Fitting a nanobody to plantacyanin

The surface of plantacyanin covered by this nanobody was built mostly from loops, with short stretches of strand and helix. It combined exposed phenylalanines and leucines with polar and charged side chains. Every structure and binding outcome described here came from computation, and nothing was measured.

Target sequence: MAIMGRSSASTFGIILLMCLLLQYETIHAATHVVGGKRGWTFNVADWPNGKTFNVGDVLEFKYSPLFHNVVAVDSDGYNNCIASTDAKELKSGKDRITLSTGTYYFICSRFDHCSLGMKLAVTAV

Starting binder sequence: QVQLVESGGGMVQPGGSLRLSCAASGFTSRILYMSWVRRAPGKGPEWVSTIVIKTGSTSYADSVKGRFTISRDNAKNTLYLQMNSLKPEDTALYYCTAEAISDDDDDPGVHYYWGQGTQVTVSS

Predicted structure:
């Protein structure tokens, strides 16, 4: 006859540890405010330098939607400051993007803001 | 610091015209862009128009294209909004804004400056 009490206690301990690890992961999933205290603004292209972005982390774009937007682009759009006509545009003023594996490119497509450094490239692993 | 003072608002009948002015003054910040933003009763702010100071390039919200003209007198540091063919939907408090490079080396980003607003009322 199997010793169900030991198996049950060990299973409970494993479940509790897994719950604690899940809570720990949630606490350590990072929210990155793009540009820091200045938010999403001019000359933020270098803001990601020296930072680590993990899958599950969140990018938060804080800005005035009266002046700016957040447009997801490909690498050509990032380099040339071009958004396609069907590109997804965010303009809430406090946009949140949860990262999956890959490289993400965002620009502000208003006026010449992208060429003034209102652009972002982030790779999440 | 930049100070912005709007004037030229008032009451006008539909189809009428008004010209808004915004006098810019104050210290040393470098203005990159000046804009008009409006807030209609019971609504949030709506961007109207922007002028890029360096190039003179202009941009307009679709709702005002062909009716409104933004311009700037560099000698007077004054921004204008010529509003023609006014509609009741243009009734709002109109704000002048400026985006300027900070003169604070500890915060080298762009800062936003706002005037107090001038009221435009379009009704018959």

Residues are numbered sequentially along each chain, without an antibody numbering scheme. At the start, the binder's framework residues Val37, Pro45, Trp47 and Trp114 gathered around target Leu66. Its CDR2 lay against target Phe111, while CDR1 and CDR3 shared target Phe42. Each mutant was made from, and compared with, the current lead, meaning the best design up to that point.

1. The CDR3 edit p.Pro108Met left predicted affinity about the same. Proline had only grazed target Arg38, whereas methionine rested on target Lys62. New contacts appeared elsewhere too, including a salt bridge from binder Asp106 to target Lys37, but they brought no net benefit, and the starting design remained the current lead.

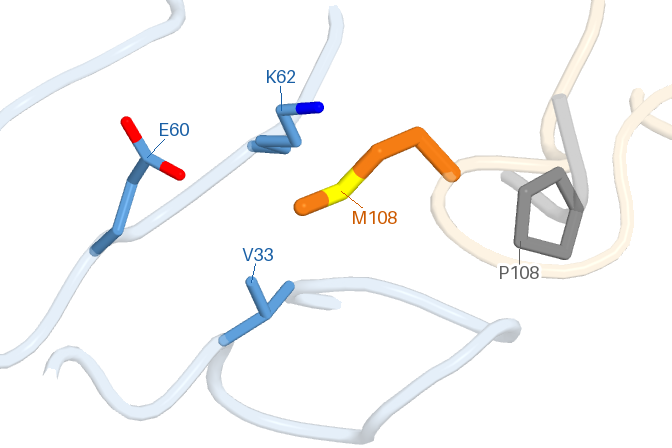
The edit p.Pro108Met near target Val33, Glu60 and Lys62, with the old side chain gray, the new one orange and target residues blue. Throughout, dashed lines are the polar contacts of just the one model drawn; the description keeps to bonds found in a majority of the models.

2. Next door, p.Gly109Glu was predicted to be harmless but no help. Like glycine, the glutamate only brushed target Arg38, forming no salt bridge despite their opposite charges. The edit was not kept.

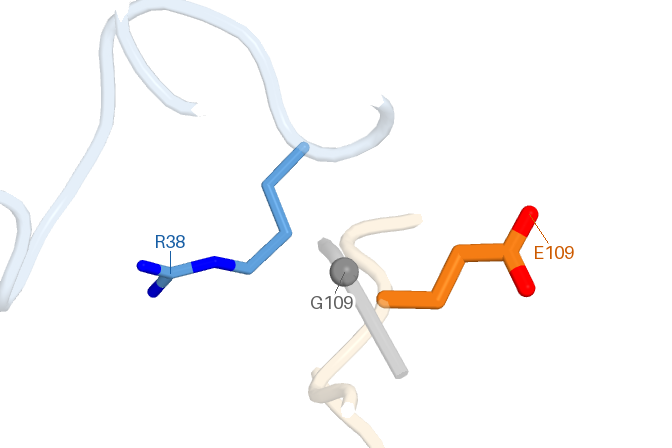
The edit p.Gly109Glu beside target Arg38.

3. In CDR1, p.Tyr33Lys lowered predicted affinity. Tyrosine had packed against target Phe42 and His113 and hydrogen-bonded to target Asp112. The lysine mutant could not be placed reliably and was dropped. A flexible cation apparently did not suit this site, even with an aspartate nearby.

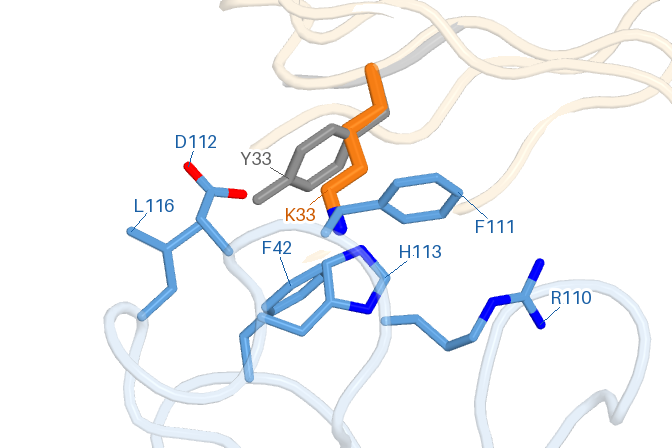
The edit p.Tyr33Lys among target residues including Phe42, Asp112 and His113.

4. The CDR2 edit p.Ser59Asn made little difference to the modelled interaction. Asparagine lay against target Phe111 as serine had, while binder Val37 lost contact with target Leu66. Serine was retained.

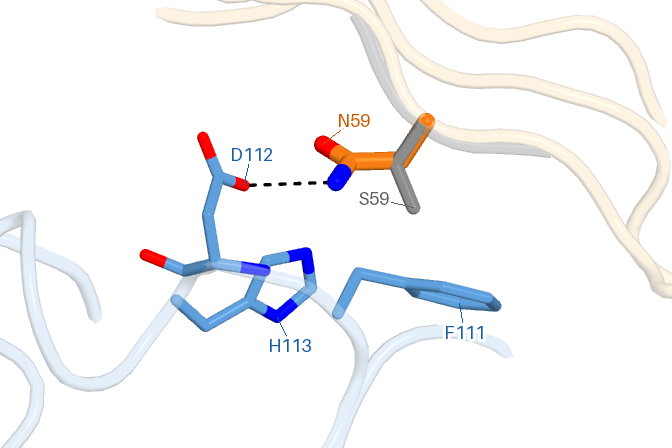
The edit p.Ser59Asn with target Phe111, Asp112 and His113.

5. With p.Val110Tyr in CDR3, predicted affinity held level. Valine had touched target Phe42. Tyrosine instead reached target Arg38, Gly39, Lys62 and Tyr63, hydrogen-bonding to the backbone of the last two. This seemed an even trade, and the current lead stood.

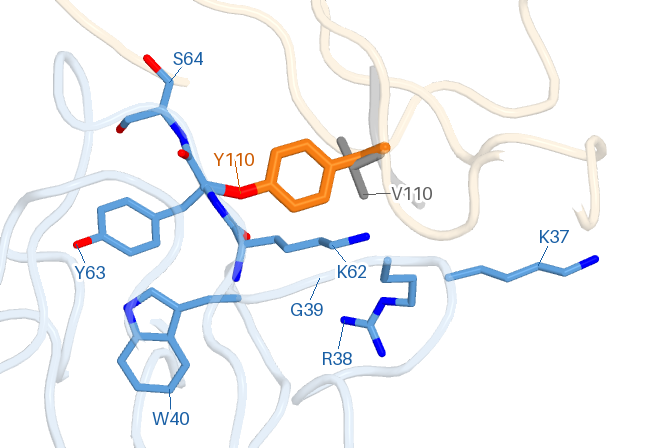
The edit p.Val110Tyr near target Arg38, Gly39, Lys62 and Tyr63.

6. At the base of CDR3, p.Thr97Met was computed to be unfavorable. Threonine had made marginal contact with target Phe67, and no dependable pose emerged with methionine. The longer side chain may have lacked room, and it was discarded.

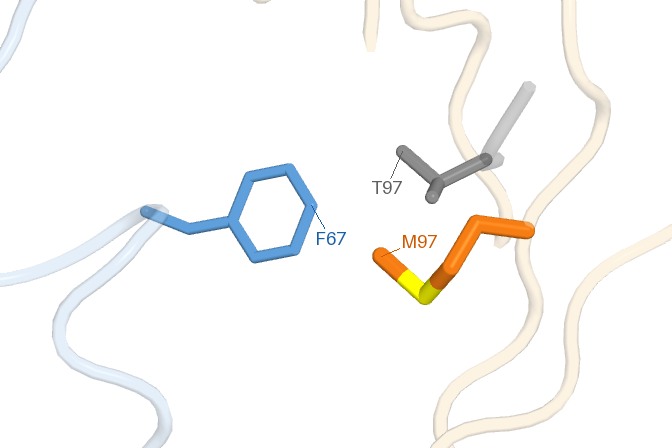
The edit p.Thr97Met beside target Phe67.

7. Back in CDR1, p.Tyr33Arg was predicted to be harmful. It removed the tyrosine that had engaged target Phe42, Asp112 and His113, and the binder's placement became uncertain. Together with the lysine result, this suggested that long, positive side chains fitted poorly here.

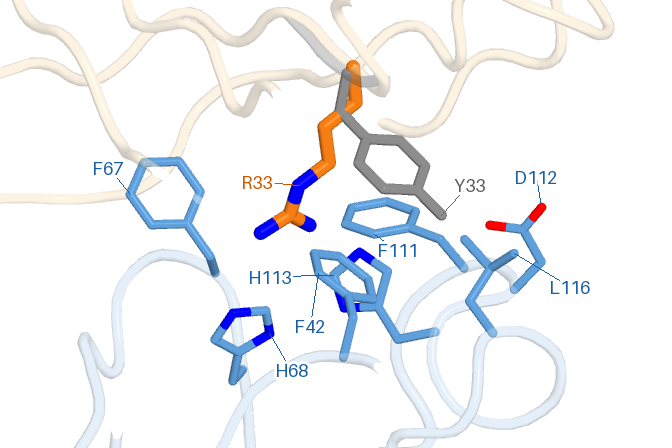
The edit p.Tyr33Arg with target Phe42, Asp112, His113 and their neighbors.

8. The p.Ser59Leu mutant was about equal to the current lead by the score and was set aside. Leucine preserved the CDR2 contact with target Phe111, and binder Glu99 gained a hydrogen bond to target Thr41. In this pose, binder position 59 seemed to accept polar and nonpolar side chains alike.

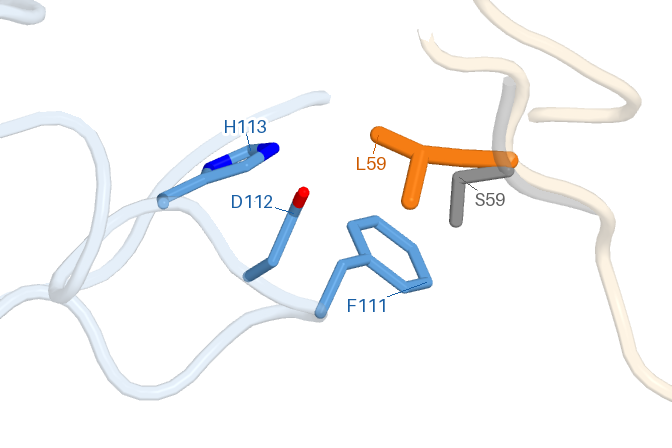
The edit p.Ser59Leu with target Phe111, Asp112 and His113.

9. In CDR3, p.Pro108Tyr was computed to be neutral. Like methionine, tyrosine exchanged a glancing contact with target Arg38 for packing against target Lys62. That contact apparently added little, and the starting design stayed in place.

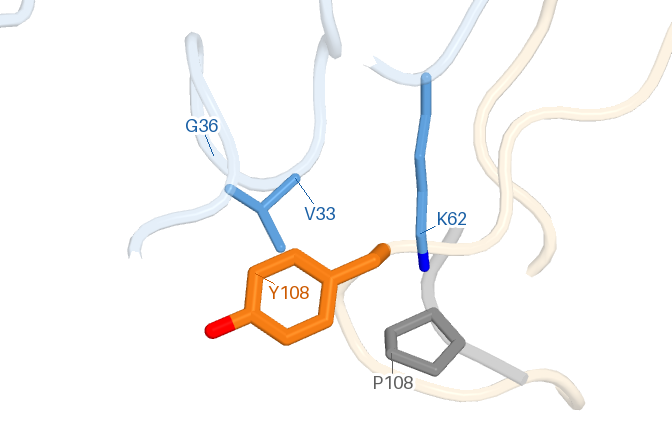
The edit p.Pro108Tyr near target Val33, Gly36 and Lys62.

10. With p.Tyr33Glu in CDR1, predicted affinity was far higher, and this mutant became the current lead. Glutamate kept the packing on target Phe42 but hydrogen-bonded to target His113 instead of Asp112. Binder Leu32 also reached target Phe42, and binder Thr55 gained a hydrogen bond to target Asp112 and packing with Leu116, although binder Val37 left target Leu66. A compact, negative hydrogen-bond acceptor plausibly suited this site better than a bulky ring or a cation, letting neighboring residues settle in.

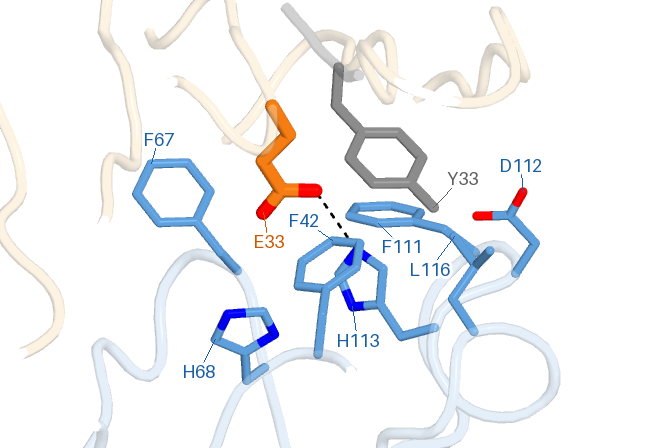
The edit p.Tyr33Glu among target Phe42, Asp112, His113 and Leu116.

11. The modelled interaction became much weaker with p.Val52Lys in CDR2. Valine had sat against target Phe42, whereas the lysine mutant had no convincing bound arrangement. Placing a long, charged side chain in a snug nonpolar contact was probably costly, and valine stayed.

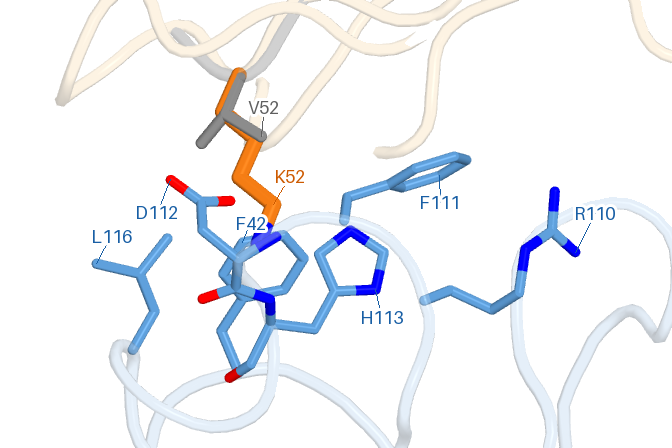
The edit p.Val52Lys with target residues including Phe42, Phe111 and Leu116.

12. The CDR3 edit p.Glu99Leu was predicted to be helpful and was carried forward. Glutamate had hydrogen-bonded to target Thr41 and His68, while leucine only skimmed target Arg38 and Thr41. The binder shifted: its Glu33 switched its hydrogen bond from target His113 to Thr41, its Leu32 moved from target Phe42 to Arg38, its Trp47 gained target His113, and its Thr50 lost target Phe111. The benefit may have come from this rearrangement, perhaps because removing one carboxylate freed target Thr41 for the other.

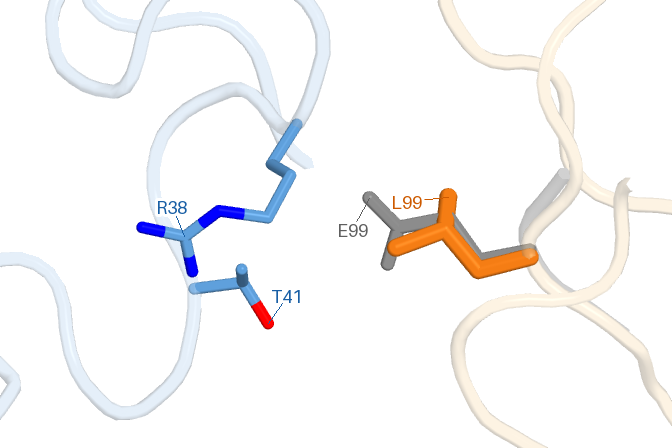
The edit p.Glu99Leu beside target Arg38 and Thr41.

13. In CDR2, p.Val52Tyr was computed to be strongly unfavorable. Tyrosine lay against target Leu116 rather than Phe42, and the pose moved, breaking the newly acquired contacts of binder Leu32, Glu33 and Trp47. Since lysine had also fared badly, the position seemed to need a small nonpolar residue, and valine was kept.

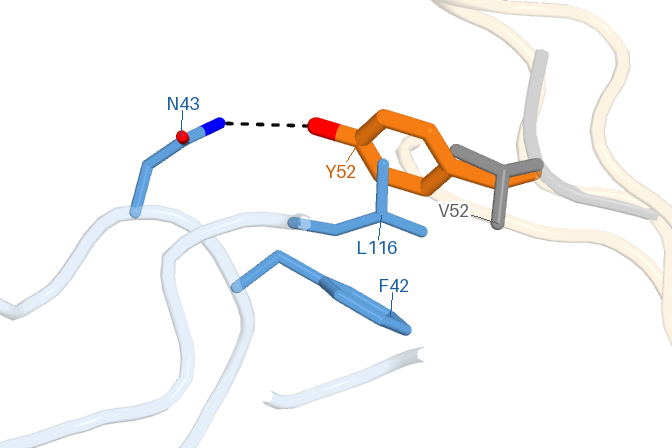
The edit p.Val52Tyr with target Phe42, Asn43 and Leu116.

14. The CDR3 mutant p.Pro108Leu was superior by the score and became the current lead. Proline by then had no stable target contact, and leucine only lightly met target Lys37 and Lys62. Binder Leu99 now packed against target Thr41, and binder Val110 moved from target Arg38 to Lys62, suggesting an indirect effect through loop shape. Methionine and tyrosine had been tried in a different background, so the gain need not have been specific to leucine.

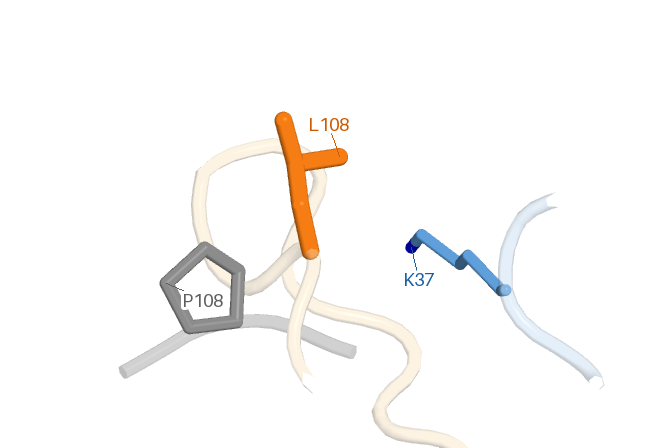
The edit p.Pro108Leu near target Lys37.

15. Predicted affinity was lower with p.Gly109Ser, which was not kept. Both residues made only faint contact with target Lys37, but binder Leu99, Val110 and Tyr112 lost their packing on target Thr41, Lys62 and Tyr63, respectively. The remodelled CDR3 may have relied on glycine's flexibility, although the starting loop had tolerated glutamate here.

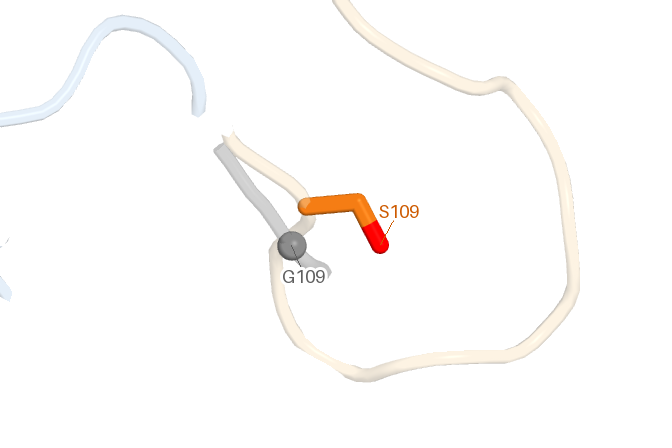
The edit p.Gly109Ser, with no target residue near enough to show.

16. The CDR2 edit p.Thr58Leu weakened the modelled interaction and was dropped. Threonine had just reached target Asp112 and Leu116, whereas leucine held no consistent contact and the binder adopted a different pose. Such slight local contacts did not explain the result.

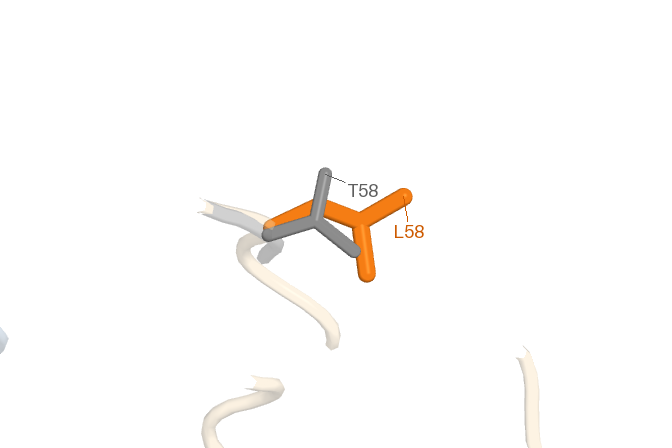
The edit p.Thr58Leu, with no target residue within drawing range.

The best design overall was p.Tyr33Glu/p.Glu99Leu/p.Pro108Leu. Its predicted affinity was far higher than that of the starting nanobody, and its interface was modelled with confidence.

Final binder sequence: QVQLVESGGGMVQPGGSLRLSCAASGFTSRILEMSWVRRAPGKGPEWVSTIVIKTGSTSYADSVKGRFTISRDNAKNTLYLQMNSLKPEDTALYYCTALAISDDDDDLGVHYYWGQGTQVTVSS

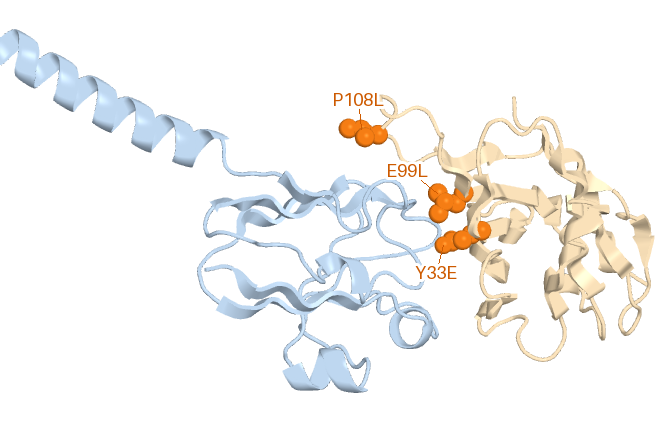
The whole final complex, with the target pale blue, the binder pale orange and the side chains that differ from the start as orange spheres.

The predictions favored a binder that covered the target's exposed nonpolar residues with both framework and loops. Binder Pro45 and Trp114 covered target Leu66, binder Val37, Trp47 and Tyr112 met target Phe67, and binder Trp47 also reached target Phe111 and His113. Binder Thr50, Val52 and Ser59 lay against target Phe42. Hydrogen bonds tied binder Ser59 to target Asp112, binder Tyr112 to the backbone of target Ser64, and the CDR3 backbone to target Lys37.

The clearest predicted preferences in the binder were for glutamate at 33, beside target Thr41 and Phe42, and for compact, nonpolar valine at 52. In the final CDR3, leucines at 99 and 108 and glycine at 109 were favored, probably for how they positioned the loop. The predictions argued against positive side chains at binder position 33, large or charged ones at 52, methionine at 97 and leucine at 58.